# Nanobody replacements against a Sulfolobaceae antibiotic biosynthesis monooxygenase

The target was an antibiotic biosynthesis monooxygenase from Sulfolobaceae.

Target sequence: MVSAIITYKVKSEKIKDFEEKAMAMIGLLRKNAKGLNDIKLYRNVEDFTEYIIYMEWENITELMEFPFYSYFKDIMEYGSKNVLIEKPKLRILG

Starting nanobody, numbered sequentially along the chain: QVQLVESGGGLVQPGRSLRLSCAASGYDIDDVIMAWYRQAPGKQRELVASILREDHTRYADSVKGRFTISRDNGKNTVYLQMNSLKPEDTAVYYCNVALFNYWGQGTQVTVSS

Folding the sequences together gives this model.
């Protein structure tokens, strides 16, 4: 079991766009990603431009695969150009 | 700004070796998934190898046992050691940070007699 966090900093005028794209990505990962045991989106209630996607994966090999899915790459490209203040940060917790 | 610069390609004979480098700047590669892709003329890009940390690696079946991906965090650089090169390894090789869809200009590898 491996846990990971992706941290996002979102342009304030793009919050709705971010949430829509993030929930679409989460939906696709839930349906299609091998070894994904849990995924949740969190928002910092004290700073609504900050979000975390929390994930639990069966093993590190399957966590390594998800960034290479075409739908994930497409969503990340859109987000980097249009929605995010800075690049997302991935952190592996264990 | 993030830059990925691939180098180390060239023209070599079958059976020889090359070592590719991917130097990253503007982004710390310590705890991210790094990858090499290749694209032969008229074909789609294909994943060749990926690495997380120092010891979690994955390879395409066509290169297993011949290619080794590695990293040097002190130089913020990822490497691809390519041994026993074959003509079918001829391609432009690209480095990629898995969370971002960045493609540099690549480095050409040509394997021919």
């Amino acid at each position: 079991m491996v846990s990971a966090i992706i941290t996002y900093k979102v342009k304030s005028e793009k919050i709705k766009d971010f949430e829509e794209k993030a929930m679409a990505m989460i939906g696709l990962l839930r349906k299609n990603a091998k070894g994904l045991n849990d995924i949740k989106l969190y928002r910092n209630v004290e700073d609504f431009t900050e979000y975390i996607i929390y994930m639990e994966w069966e093993n590190i090999t399957e966590l390594m695969e998800f960034p290479f899915y075409s739908y994930f790459k497409d969503i990340m490209e859109y987000g980097s150009k249009n929605v995010l203040i800075e690049k997302p940060k991935l952190r592996i917790l264990g | 700004q993030v830059q990925l610069v691939e180098s180390g390609g060239g023209l070599v004979q079958p059976g020889r070796s090359l070592r590719l480098s991917c130097a990253a700047s503007g982004y710390d590669i310590d705890d991210v998934i790094m990858a090499w892709y290749r694209q032969a003329p008229g074909k789609q890009r294909e994943l060749v190898a990926s690495i997380l940390r120092e010891d979690h690696t994955r390879y395409a079946d066509s290169v297993k046992g011949r290619f080794t991906i590695s990293r040097d965090n002190g130089k913020n650089t990822v490497y691809l050691q390519m041994n026993s090169l074959k003509p079918e390894d001829t391609a432009v090789y690209y480095c990629n940070v898995a969370l971002f869809n960045y493609w540099g200009q690549g480095t050409q590898v040509t394997v021919s007699s």

All structures and binding effects described here were predicted by computation, and none was measured.

## Candidate 1: R58K

The binder with R58K was predicted to match the starting design. In CDR2, R58 lay against the target's helical residue E65 and formed a salt bridge with it. Lysine preserved both interactions, so either long, positively charged side chain seemed adequate here. The replacement was not kept.

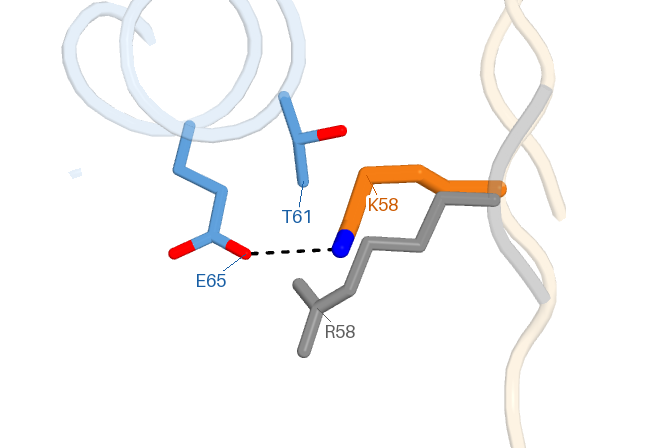
R58K near target T61 and E65, with the old side chain in gray, the new one in orange and target residues in blue. In every panel, a dashed line is a polar contact in that particular model; the discussion ignores those that don't recur across predictions.

## Candidate 2: I51H+L99R

The complex bearing I51H+L99R was predicted to be far looser than the starting one. I51 in CDR2 had only grazed target M64, while L99 in CDR3 had rested against target F72 and L90. The variant could not be placed reliably, leaving no new contacts to interpret. A charge among those hydrophobic residues would plausibly be costly, but the histidine may also have contributed. Both replacements were dropped.

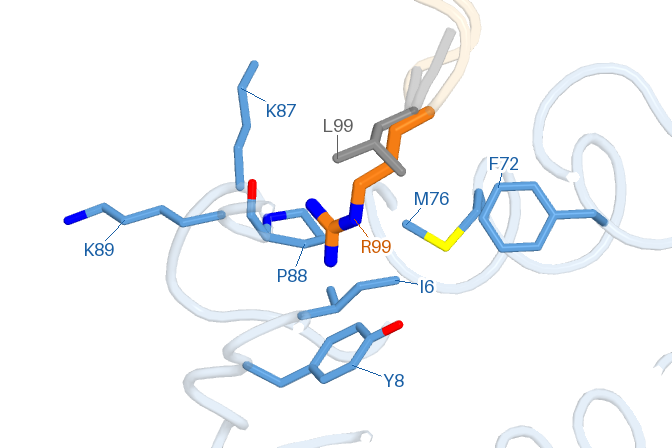
L99R, with the variant laid onto the earlier design's pose, near target I6, F72, M76 and K89.

## Candidate 3: L52F+Y102D

Modelling suggested that L52F+Y102D left recognition of the target about the same. In CDR2, F52 kept the leucine's contacts with target I60 and M64 and also reached I92. In CDR3, D102 formed a salt bridge with target K87, where the tyrosine had made no lasting contact. Elsewhere, binder N96 lost its hydrogen bond to target K73. The added contacts brought no net predicted gain, and the starting design stayed.

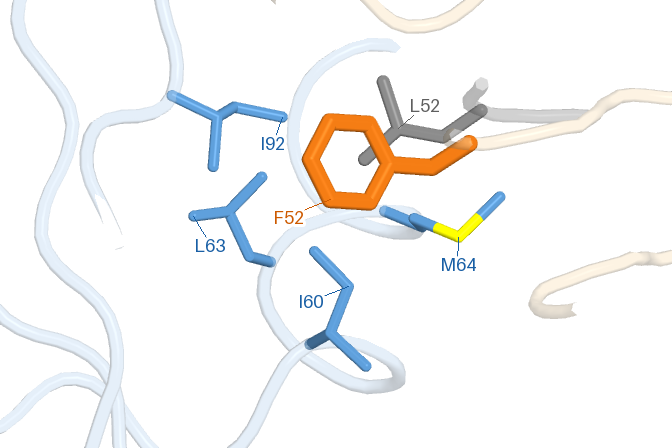
L52F beside target I60, L63, M64 and I92.

## Candidate 4: I33F

I33F weakened predicted binding. The CDR1 isoleucine had sat against target M64, P67 and F68, a hydrophobic patch on the helical surface. Phenylalanine is also hydrophobic, but its broad, rigid ring may not have fitted the same space. That remained a guess, because the variant had no dependable bound position. I33 was retained.

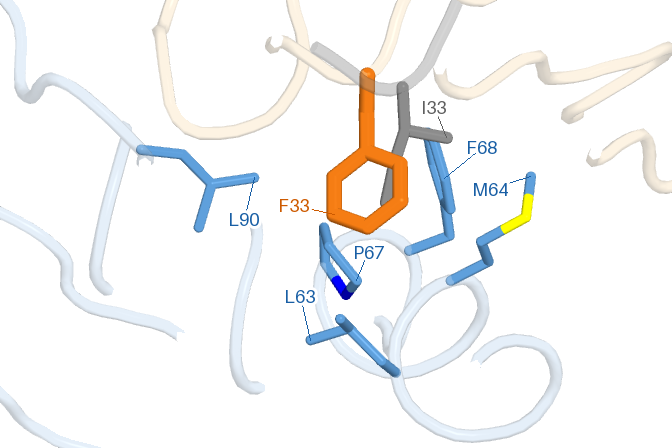
I33F among target L63, M64, P67, F68 and L90.

## Candidate 5: V32E+L52I

With V32E+L52I, the binder was expected to grip the target far more tightly than the starting design did. V32 in CDR1 had made no persistent contact. E32 formed a salt bridge with target K89, lay against L90 and hydrogen-bonded to its backbone. I52 kept the contacts with target I60 and M64 and added I92.

More of CDR1 engaged as well: binder Y27 met target K89 and hydrogen-bonded to the P88 backbone, and the backbone of binder D28 bonded to K89. The glutamate plausibly secured the loop along the target's strand, although neither replacement was tested alone. The pair was carried forward in what became the best design so far.

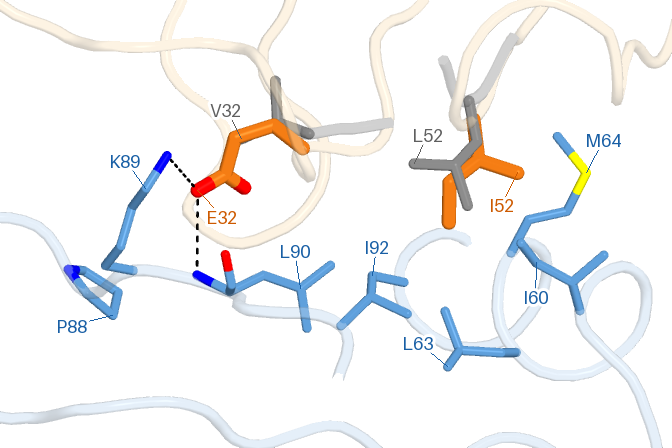
V32E+L52I with target I60, M64, K89, L90 and I92.

## Candidate 6: D31N

The D31N variant was predicted to bind much less strongly than the best design so far. D31 in CDR1 had lain against target R91 and I92, with a hydrogen bond to the I92 backbone. Asparagine only brushed L90 and I92, and target K89 lost its contacts with binder Y27 and D28 and its salt bridge to E32. Since the two side chains are nearly the same size, the carboxylate itself seemed important for positioning the loop. D31 stayed.

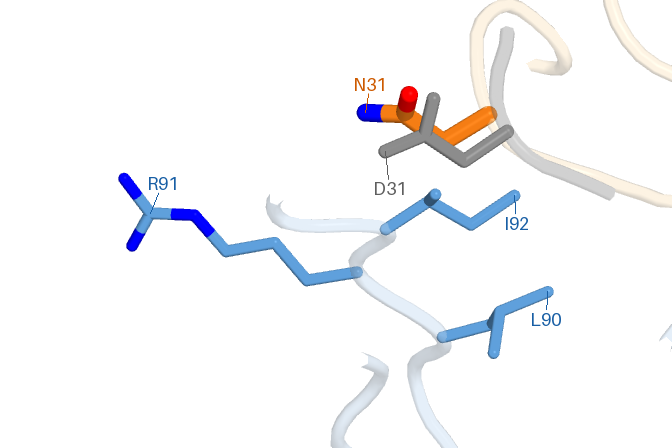
D31N next to target L90, R91 and I92.

## Candidate 7: R53L

The binder with R53L was predicted to outbind the best design so far. The CDR2 arginine had touched target I92, whereas leucine settled against target I60. A compact, uncharged side chain probably suited this hydrophobic corner better. Target K89 also gained a hydrogen bond from the backbone of binder D30 and closer contact with E32, although binder A98 and L99 gave up some contacts. R53L joined V32E+L52I in the new best design so far.

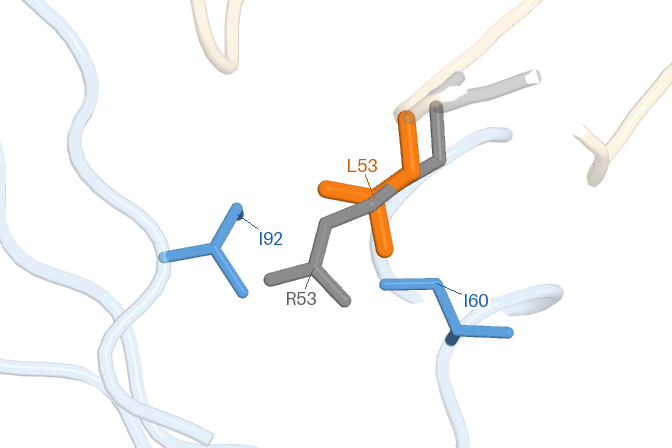
R53L near target I60 and I92.

## Candidate 8: S50D

The complex bearing S50D was computed to be looser than that of the best design so far. The small CDR2 serine had sat against target F68, while aspartate contacted M64 instead. Binder I33 and A35 also lost F68, and a new hydrogen bond from binder R58 to the target's M64 backbone did not compensate. A charge beside the aromatic ring probably disturbed the packing around it, and the serine was kept.

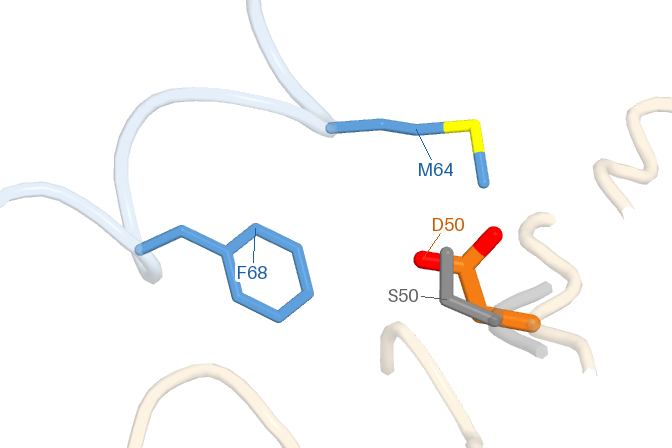
S50D beside target M64 and F68.

## Candidate 9: L53Y

Modelling suggested that L53Y greatly hindered recognition of the target. Tyrosine kept the leucine's contact with target I60 and added I92, but target K89 lost its hydrogen bond to binder D30 and its packing against E32. Like the original arginine, this longer side chain reached I92 and fared worse than leucine. Extra bulk may have shifted the neighbouring CDR1, though the contacts hardly explained so large a drop. L53 remained.

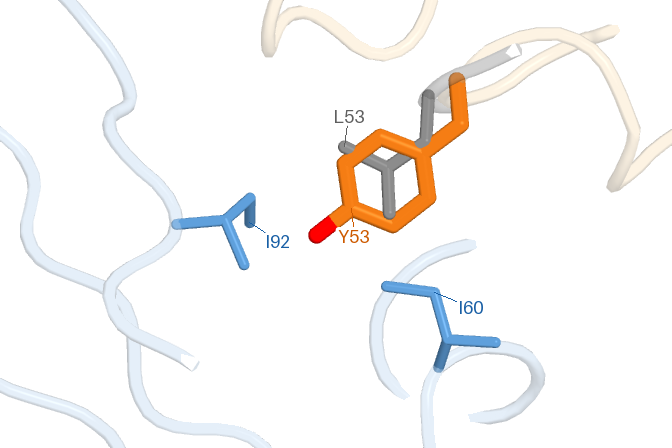
L53Y near target I60 and I92.

## Candidate 10: A98I

A98I weakened binding in the prediction. The CDR3 alanine had touched target F68, and isoleucine reached P67 as well. However, binder I33 lost its contacts with target L63, F68 and L90. The larger side chain seemed to gain its foothold by crowding an already well-seated neighbour, and it was not adopted.

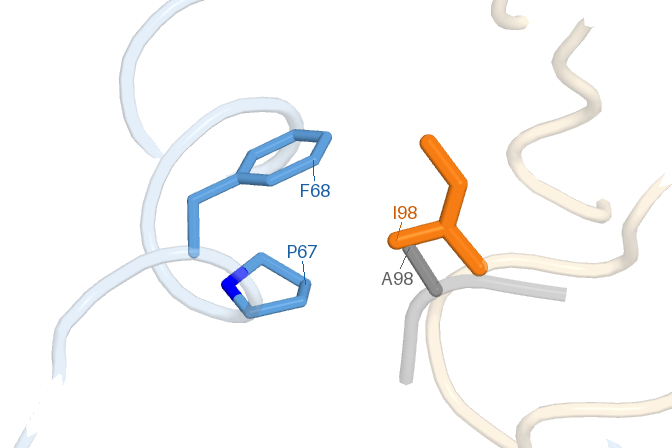
A98I against target P67 and F68.

## Candidate 11: D31L

With D31L, the binder was expected to hold the target far more loosely than the best design so far. Leucine made only glancing contact with target L90, giving up the aspartate's contacts with R91 and I92, including the hydrogen bond. Binder Y27, D28 and D30 lost interactions with target K89. As with asparagine, removing the carboxylate appeared to unsettle much of CDR1, so D31 was again retained.

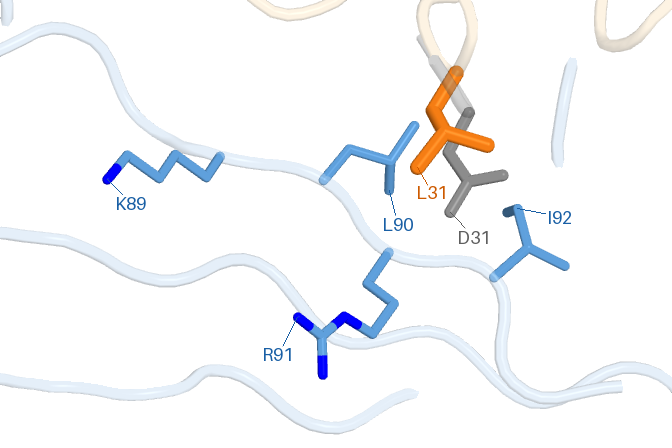
D31L alongside target K89, L90, R91 and I92.

## Candidate 12: Y27A

The Y27A variant was predicted to bind less strongly than the best design so far. The CDR1 tyrosine had lain against target K87 and K89 and hydrogen-bonded to the P88 backbone. Alanine kept no stable contact, and binder D30 and E32 also lost some of their hold on the target's strand. A methyl group was presumably too short to support this end of the loop. Y27 stayed.

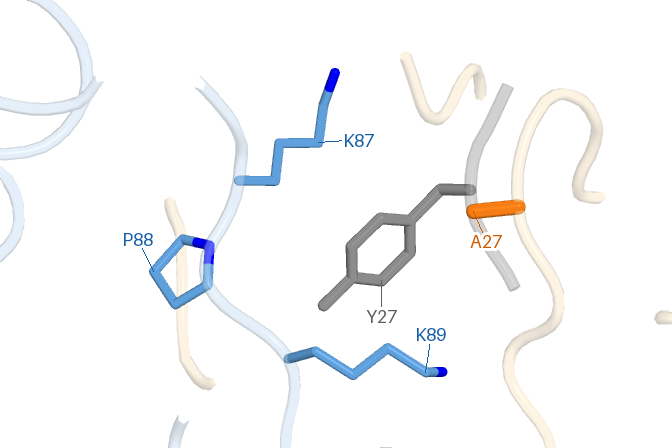
Y27A near target K87, P88 and K89.

## Candidate 13: I33M

The binder with I33M was predicted to fall far short of the best design so far. By this stage I33 spanned the target's helical L63, M64, P67 and F68 and its strand residue L90. Methionine kept the helical contacts but lost L90. Binder A35 also lost target F68, and D30 and E32 lost contacts with target K89. Together with the phenylalanine result, this suggested that isoleucine's compact, branched shape mattered beyond its hydrophobicity. The replacement was discarded.

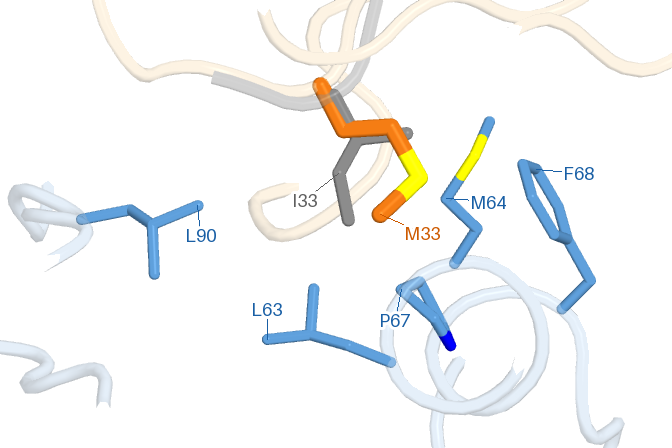
I33M among target L63, M64, P67, F68 and L90.

## Candidate 14: Y27I

The complex bearing Y27I was modelled as looser than that of the best design so far. Isoleucine still touched target K87, but lost the tyrosine's contact with K89 and its hydrogen bond to P88. The backbone bonds from binder D28 and D30 to target K89 went too. Hydrophobic bulk alone apparently could not stand in for a long ring with a hydroxyl tip, so Y27 was kept.

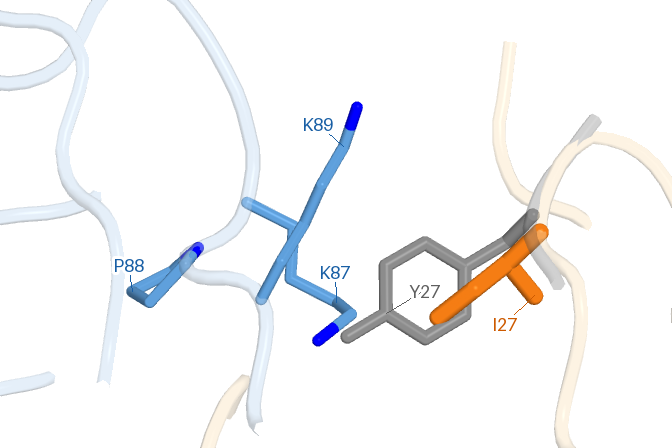
Y27I near target K87, P88 and K89.

## Candidate 15: R58H+Y102V

Modelling suggested that R58H+Y102V hindered recognition of the target. R58 had contacted target M64 and formed the salt bridge with E65, whereas the shorter, mostly neutral histidine only skimmed M64. V102 touched target K87, as the tyrosine now did. The lost salt bridge was the likelier cause, consistent with the earlier tolerance of lysine, but the two effects were not separated. Neither replacement was carried forward.

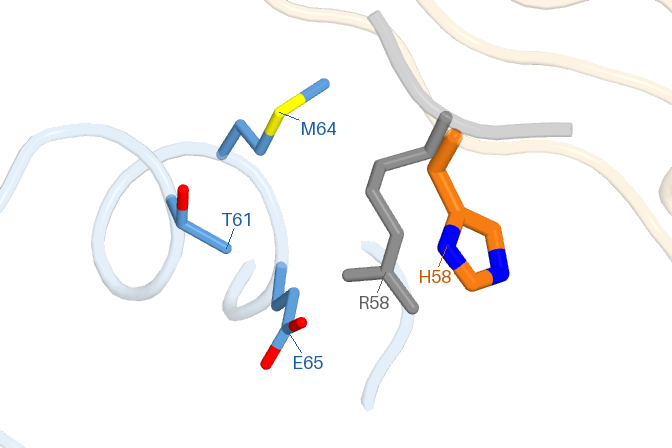
R58H near target T61, M64 and E65.

## Candidate 16: E32W

E32W sharply weakened predicted binding. Tryptophan lay against target L90 and I92 but gave up the glutamate's salt bridge with K89 and hydrogen bond to the L90 backbone. Binder Y27 and D28 lost their hydrogen bonds to the target as well. Neither the original valine nor this large ring supplied those polar links, which suggested that the site called for an acidic side chain. E32 remained.

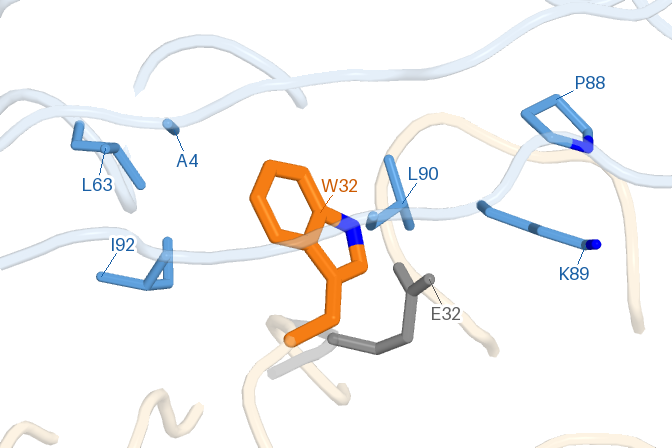
E32W with target P88, K89, L90 and I92.

## Candidate 17: Y27N+L99V

With Y27N+L99V, the binder was expected to grip more loosely than the best design so far. N27 made only marginal contact with target K89, and the salt bridge from binder E32 to that lysine disappeared. L99 had nestled among target I6, F66, P67, F72 and L90, and the shorter valine no longer reached either phenylalanine. Either loss could have accounted for the result, and both replacements were dropped.

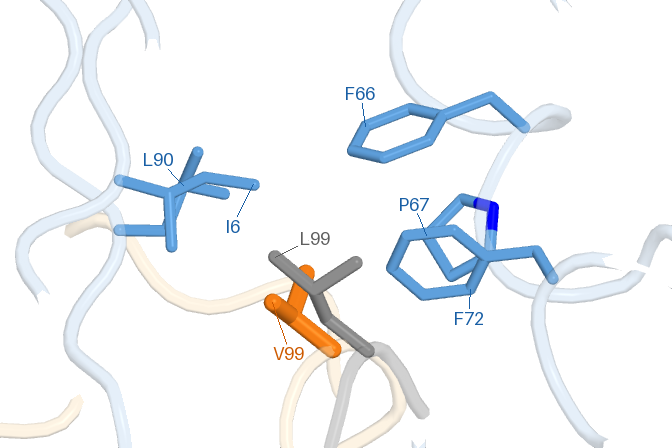
L99V among target I6, F66, P67, F72 and L90.

## Candidate 18: Y27N

The Y27N variant was predicted to bind less strongly than the best design so far. Asparagine held no consistent target contact, and binder D30 and E32 again lost contacts with target K89. Although it can form hydrogen bonds, it probably lacked the tyrosine's reach and flat surface. Y27N was therefore sufficient for a predicted loss, leaving the cost of L99V unresolved. It was not kept.

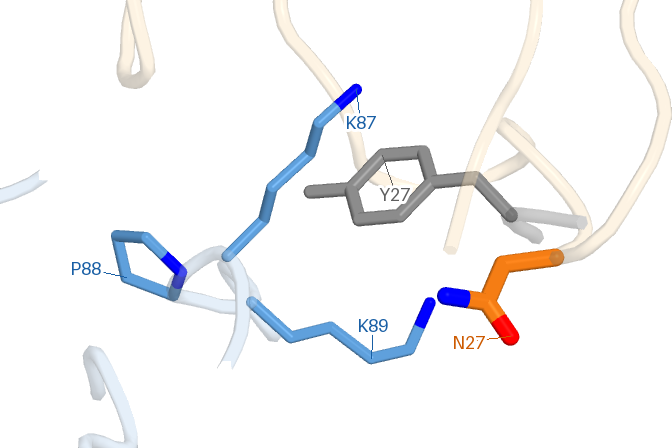
Y27N near target K87, P88 and K89.

## The final design and what the target wants

The best design overall was candidate 7, carrying V32E+L52I+R53L. It was predicted to bind far better than the starting nanobody, with a confidently modelled interface.

Final sequence: QVQLVESGGGLVQPGRSLRLSCAASGYDIDDEIMAWYRQAPGKQRELVASIILEDHTRYADSVKGRFTISRDNGKNTVYLQMNSLKPEDTAVYYCNVALFNYWGQGTQVTVSS

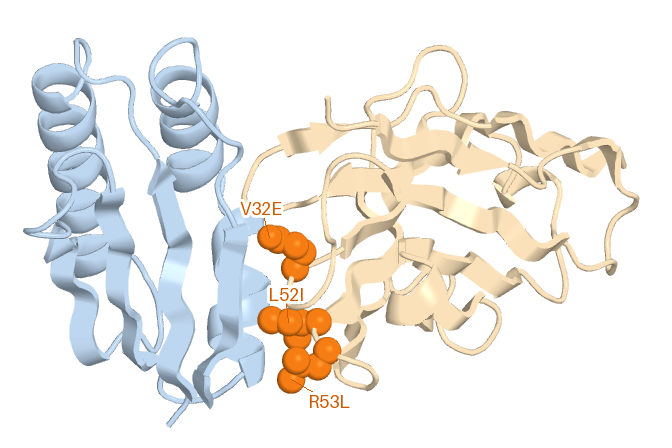
The whole final complex, with the target in pale blue, the binder in pale orange and the side chains that differ from the start as orange spheres.

The predictions favored a polar CDR1 fitted along target K87 to I92. That meant tyrosine at binder position 27, aspartate at 31 and glutamate at 32, with the backbones of D28 and D30 bonding to target K89. Replacing Y27, D31 or E32 consistently disturbed neighbouring contacts too, suggesting that the loop worked as a unit.

On the target's hydrophobic surface, the predictions favored closely fitted side chains: isoleucine at binder position 33, small uncharged residues at 50 and 98 beside target F68, and leucine at 53 against target I60. Position 52 accommodated several hydrophobic residues. Binder L99 and F100 covered the patch around target I6 and L90, though neither was varied alone. A long, positive side chain at 58 appeared to suit target E65.

The predictions disfavored removing the CDR1 carboxylates, shortening Y27, reshaping I33, placing an acid beside target F68 and adding bulk at 53 or 98. An extra local contact was a poor trade whenever it came with a looser fit of CDR1 against the target.